Designing a minibinder against glutathione S-transferase 2

The target is glutathione S-transferase 2 from the Fusarium oxysporum species complex.

Target sequence: MRAEKALKRYKDETIRVVSVLDKALSGREYLVGDKCTFADLAFVPWASLIPYIFGDDVADLQLDKKYPAYTAWYKATSDRASVQKMFRDSQAAMAAAA

Starting binder sequence: SALERSARELYRKQQAIARRLGNPPEFRVMAKYAYKMALDAVRTGDIPPDEPLSPAAEEWNLRLWIAFVEIYVLRRQ

Modelled complex:
Amino acid sequence: MRAEKALKRYKDETIRVVSVLDKALSGREYLVGDKCTFADLAFVPWASLIPYIFGDDVADLQLDKKYPAYTAWYKATSDRASVQKMFRDSQAAMAAAA
Amino acid sequence: SALERSARELYRKQQAIARRLGNPPEFRVMAKYAYKMALDAVRTGDIPPDEPLSPAAEEWNLRLWIAFVEIYVLRRQ
Repeated sequence: MRAEKALKRYKDETIRVVSVLDKALSGREYLVGDKCTFADLAFVPWASLIPYIFGDDVADLQLDKKYPAYTAWYKATSDRASVQKMFRDSQAAMAAAA
Repeated sequence: SALERSARELYRKQQAIARRLGNPPEFRVMAKYAYKMALDAVRTGDIPPDEPLSPAAEEWNLRLWIAFVEIYVLRRQ
């Protein structure tokens, strides 16, 4: 009951931020100016955690359908070598900590 | 550089939040490697070195970090 309400509140906050990012990215490739900056890279790590945090619920969010600019942005920034390295290194570190 | 100082400040704040909320290792690790990524990106010229995170962007980032750690903790109860 209280835990369910708090969980819903934090999940709703997450979706609200995705919607804000999607709107800010409308007609743009990156968040600030015309190049990838620290603003983009600062948000990518927790964007990558959304499937982990939402678990099976992530499919119900329909992020690719509802937030296409956000989705395109996440794919483009994730394809960068620096981000791919971060994903590999952090995943290896998390597995070792498990 | 202004970016490197901004990234260090974000990392310090993310770590403080994680410690206050039970120090889950997944989040501690992610914050560490996100910080390393920012430093590497500056060193390789992947991103401009003089563009710090705006105060508004930092605030939004930290609010989401809190939300994610809280969801993680709540689902483990």

All structures and binding changes here come from a model's predictions for each variant, not from measurements.

1. Our model suggests that M30->V, in binder helix 2, does not appreciably affect recognition of the target. Methionine reaches target P45, L49, M86 and M94, whereas the shorter valine keeps L49 and picks up W46. This hydrophobic patch seems to accept either side chain. The starting binder remains the parent sequence, the best design so far, on which the next round builds.

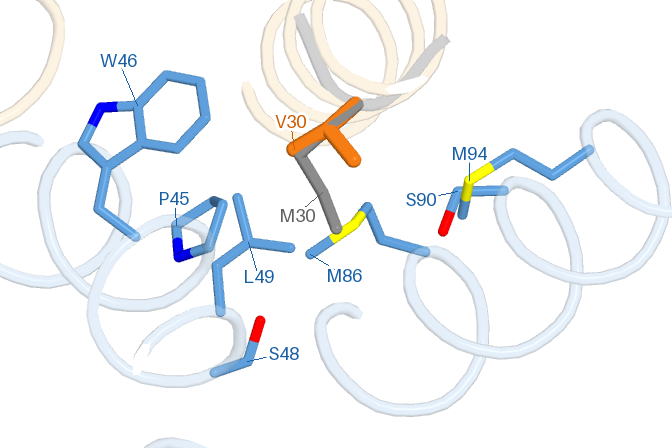
M30->V near target P45, W46, L49, M86 and M94, with the old side chain gray, the new one orange and target residues blue. In every panel, a dashed line is a polar contact in that particular model; a bond that most other predictions lack is treated as absent in the text.

2. The binder bearing L64->I, in helix 3, is predicted to engage the target about as tightly as the parent sequence does. Isoleucine branches closer to the backbone and loses target T14, but still meets V17 and W46. Keeping these hydrophobic partners may be enough. The substitution is not retained.

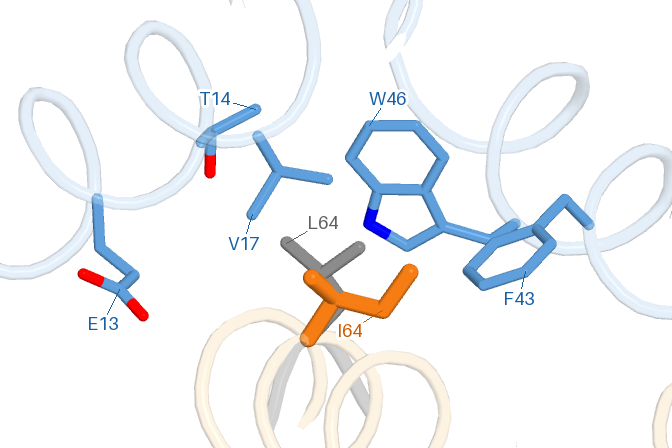
L64->I beside target T14, V17 and W46.

3. The R75->L substitution, near the end of helix 3, is expected to leave this binder about as able to bind the target. Arginine donates a hydrogen bond to the backbone of target I53. Leucine cannot, and rests against target L7 instead. One interaction may compensate for the other, and the parent sequence stands.

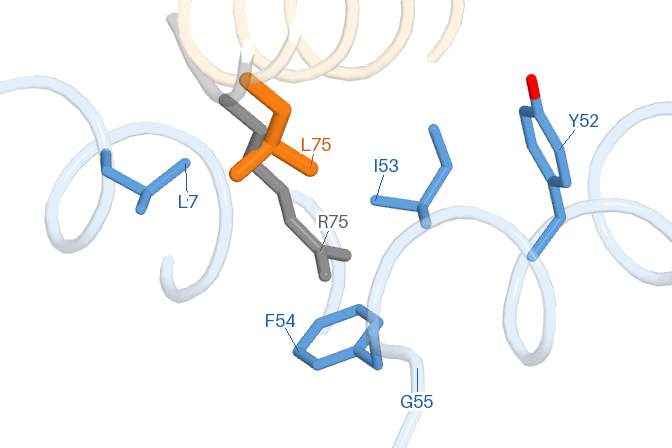
R75->L with target L7, I53 and F54.

4. When A67->I and R75->Q are introduced into helix 3 of the parent sequence, predicted binding holds steady. Isoleucine keeps alanine's contact with target Y10 and extends to E13. Glutamine preserves the hydrogen bond to the target I53 backbone while also touching L7. Elsewhere, binder W65 meets target L49, and binder R63 is no longer near the like charge of target R16. These apparently helpful changes bring no clear gain, and neither substitution is kept.

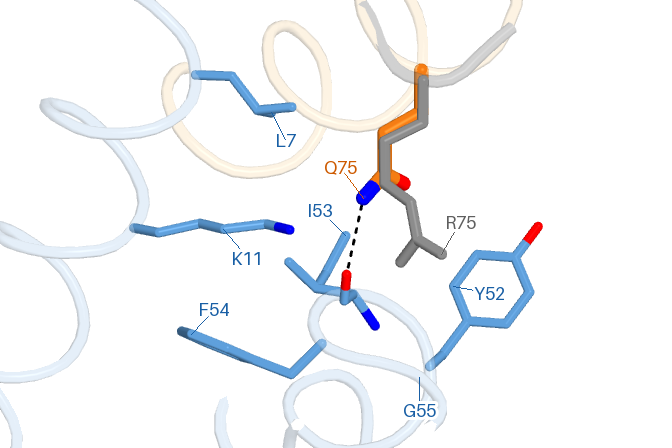
R75->Q with target L7, K11, I53 and F54.

5. L10->F, in helix 1, versus the parent sequence: predicted to be equivalent. Leucine only grazes target F38 and A42, while the larger ring settles against A42. Binder Y11, P25 and W60 gain contacts with target F38, M94 and L21, respectively, but binder M30 loses target M94 and binder I71 loses target K11. Gains and losses may cancel, and L10 stays.

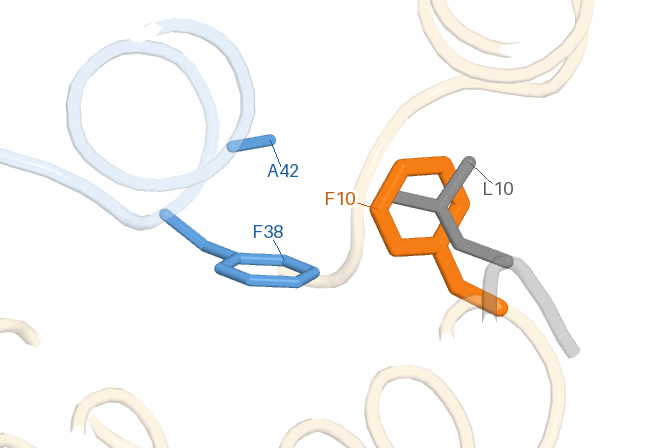
L10->F next to target F38 and A42.

6. Our model suggests that F27->G in helix 2, together with F68->S in helix 3, makes little difference to recognition of the target. Binder F27 lies against target L49 and I53, and binder F68 against target T14, W46, L49, I50 and I53. Glycine makes no lasting contact, and serine only skims this patch. The contacts do not explain why so much hydrophobic packing can go at no evident cost. The parent sequence is unchanged.

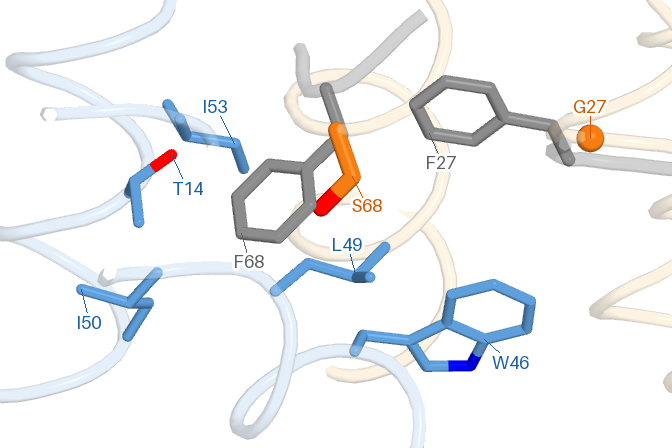
F27->G and F68->S among target T14, W46, L49, I50 and I53.

7. The I47->W substitution, in the loop between helices 2 and 3, is expected to leave this binder far less able to bind the target. Isoleucine fits against target C36, T37, F38 and L41. Tryptophan keeps only L41 and adds S82, while neighboring binder D46 loses its backbone hydrogen bond to target R80. The indole is probably too bulky for this site and displaces the loop. I47 stays.

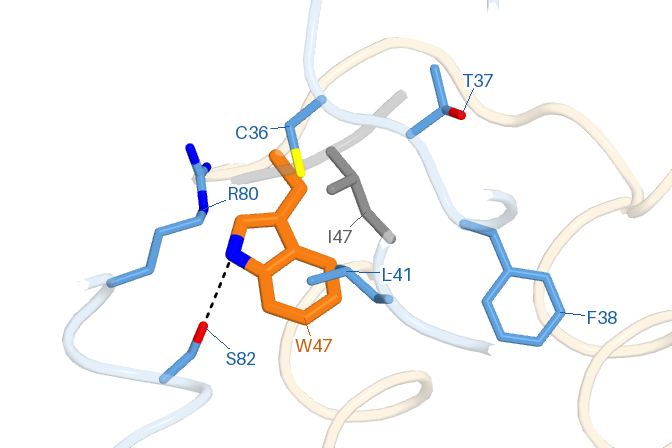
I47->W with target C36, T37, F38, L41, R80 and S82.

8. When D46->Q in the loop and N61->W in helix 3 are introduced into the parent sequence, predicted binding declines sharply. Binder D46 ordinarily forms a salt bridge and a backbone hydrogen bond with target R80, plus a hydrogen bond to S82. Binder N61 hydrogen-bonds to the backbone of target A42 and touches F43. The model cannot place the variant reliably, so its new contacts are unknown. A large ring may not fit where the small amide sits, but this round does not separate the two substitutions. Both are dropped.

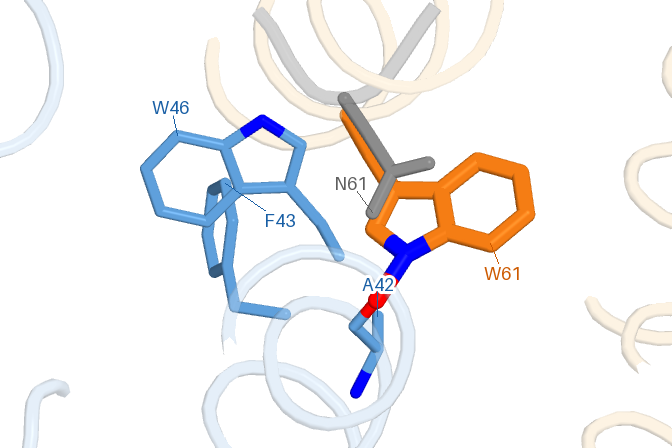
N61->W near target A42, F43 and W46.

9. W65->F, in helix 3, versus the parent sequence: predicted to be much stronger. Tryptophan has no consistent partner on the target, whereas phenylalanine lies against target W46. Binder A31 now reaches W46 too, although binder V29 loses target S90 and binder Y72 loses target Y52. The smaller ring plausibly lets helices 2 and 3 close around the target's tryptophan. This variant becomes the parent sequence.

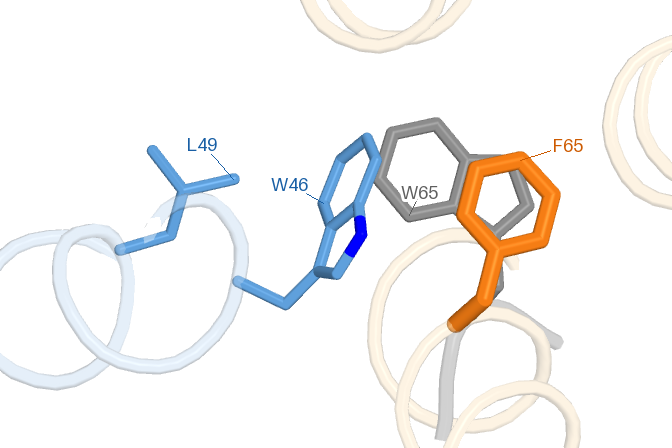
W65->F beside target W46 and L49.

10. The binder bearing E26->N and A31->F, both in helix 2, is predicted to engage the target less tightly than the parent sequence does. Position 26 still touches target M94, and position 31 still touches target W46. Nearby contacts shift: binder Q14 gains target W46, for example, while binder M30 loses target M94. A ring in place of a methyl group may crowd W46, or the lost negative charge may matter, but the contacts do not settle it. Neither substitution is kept.

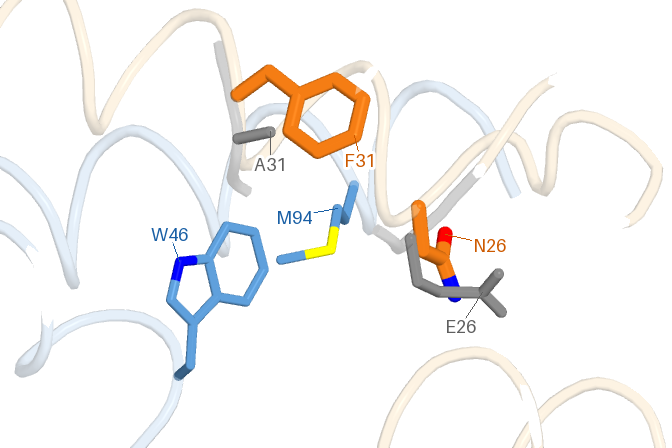
E26->N and A31->F with target W46 and M94.

11. Our model suggests that L3->V, at the start of helix 1, leaves recognition of the target essentially unchanged. Both side chains touch target F38, although binder E51 loses its contact with target T37. A smaller aliphatic group appears sufficient against this aromatic ring. The parent sequence keeps L3.

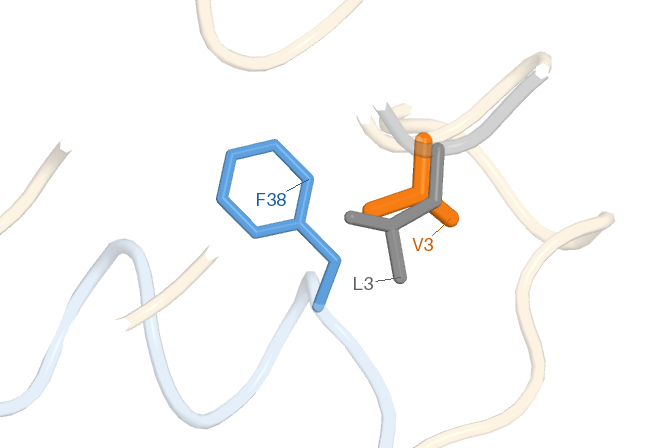
L3->V next to target F38.

12. The binder bearing V29->I in helix 2 and F68->L in helix 3 is predicted to engage the target more tightly than the parent sequence does. Valine touches only target M94, while isoleucine also spans S90 and A93. Leucine keeps target W46, I50 and I53 but gives up T14 and L49. Binder F27 now meets target L49, binder Q14 meets target W46, and binder E26 hydrogen-bonds to target Y52. Longer reach at 29, an easier fit at 68, or both could be responsible. The pair is carried into the new parent sequence.

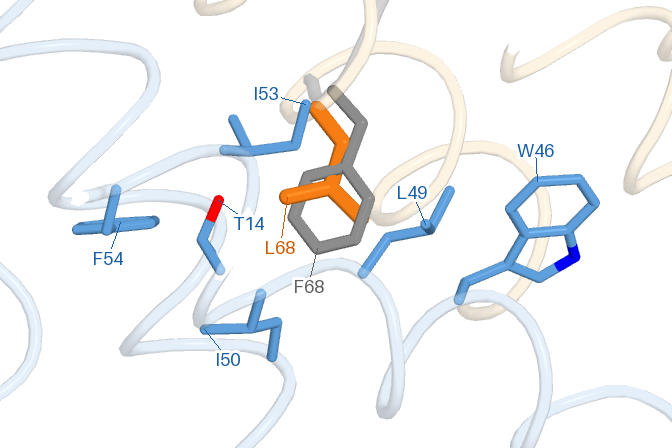
F68->L among target T14, W46, L49, I50 and I53.

13. The loop substitution D46->G is expected to leave this binder about as able to bind the target. Glycine loses the salt bridge to target R80 and the hydrogen bond to S82, yet keeps the backbone hydrogen bond to R80. The acidic side chain therefore seems dispensable. This casts suspicion on N61->W in round 8, though glutamine at 46 need not behave like glycine. D46 stays.

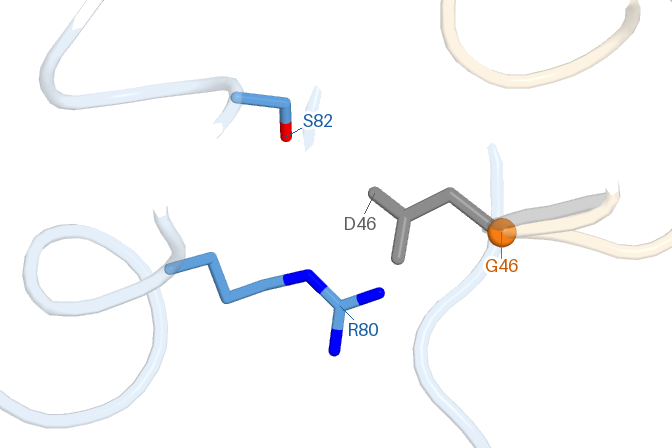
D46->G beside target R80 and S82.

14. When W60->L and I66->R are introduced into helix 3 of the parent sequence, computed binding holds steady. Leucine retains tryptophan's contacts with target V17, V20 and F43, losing R16. Arginine hydrogen-bonds to target Y10 from a position where isoleucine has no regular partner. Both substitutions may be neutral, or they may offset each other. Neither is carried forward.

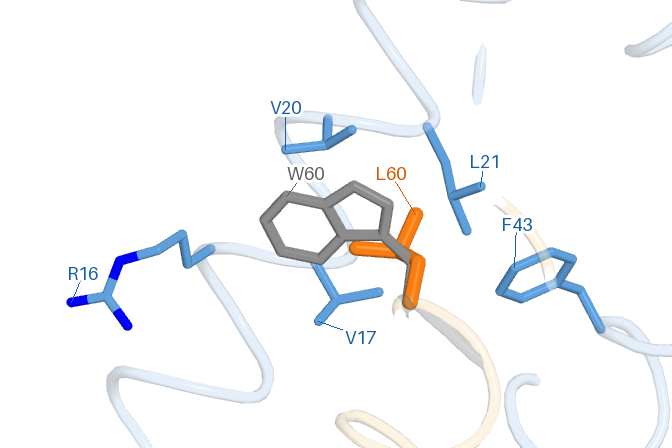
W60->L with target R16, V17, V20 and F43.

15. Y33->A, in helix 2, versus the parent sequence: equivalent in the model. Tyrosine lies across target D89, S90 and A93, while alanine touches M86 and S90. The large ring apparently adds little along this target helix. The parent sequence stands.

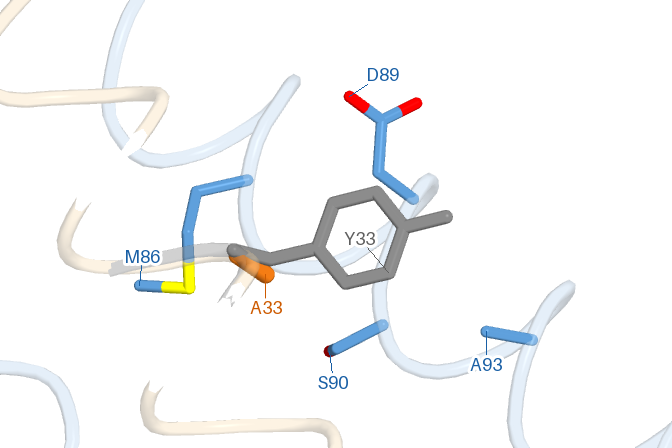
Y33->A near target M86, D89, S90 and A93.

16. Our model suggests that L3->K in helix 1, combined with A41->K in helix 2, hinders recognition of the target. Lysine at 3 still touches target F38, as leucine does. Binder A41 brushes target L41, but its replacement finds no stable partner. In the loop, binder D46 loses its backbone hydrogen bond to target R80, and binder I47 loses target C36 and F38. Long, charged side chains beside this hydrophobic patch may unseat the loop, though neither lysine can be blamed alone. Both are dropped.

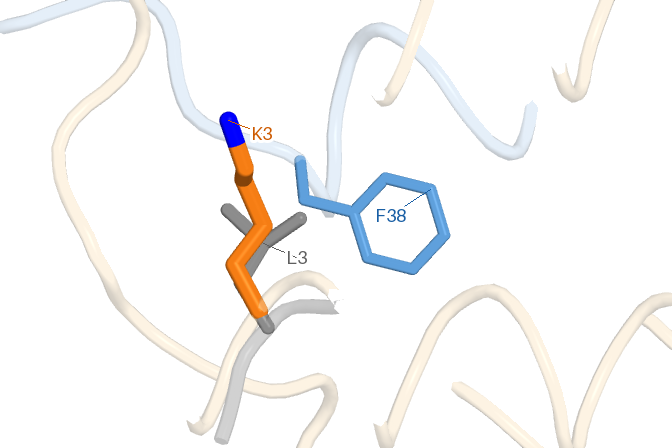
L3->K next to target F38.

The best design overall carries V29->I, W65->F and F68->L. It is predicted to bind far better than the starting binder, with a confidently modelled interface.

Final binder sequence: SALERSARELYRKQQAIARRLGNPPEFRIMAKYAYKMALDAVRTGDIPPDEPLSPAAEEWNLRLFIALVEIYVLRRQ

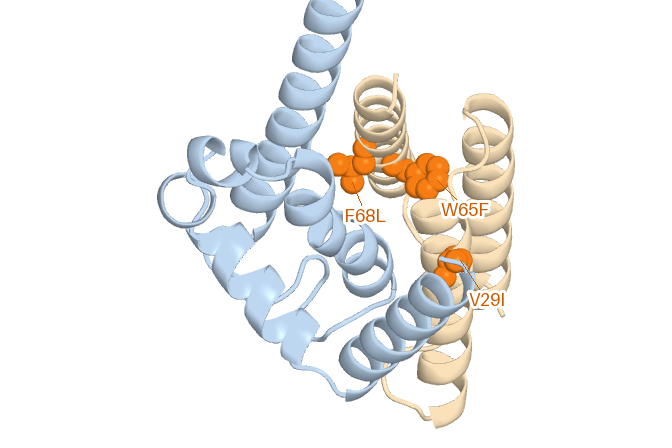
The whole final complex, with the target pale blue, the binder pale orange and the side chains changed by V29->I, W65->F and F68->L as orange spheres.

The predictions favor a binder that surrounds target W46 and the neighboring L49, I50 and I53 with well-fitted hydrophobic side chains. The clearest preference is for phenylalanine over tryptophan at binder position 65. Leucine at 68 is favored as a pair with isoleucine at 29, which reaches target S90, A93 and M94. Binder M30 and L64 also line the central patch, and each tolerates the aliphatic replacement tried.

The predictions also favor a well-seated loop, with a compact isoleucine at binder position 47 against target C36, T37, F38 and L41, and a backbone hydrogen bond from position 46 to target R80. Keeping the binder's small polar N61 and its alanines at 31 and 41 looks prudent, though that evidence comes only from paired substitutions. There is more freedom at binder positions 33 and 75, and glycine is tolerated at 46.

The changes to avoid, according to the model, are tryptophan at 47 and the pairs D46->Q with N61->W, E26->N with A31->F, and L3->K with A41->K. Against this target, fit appears to matter more to predicted binding than added bulk or extra contacts.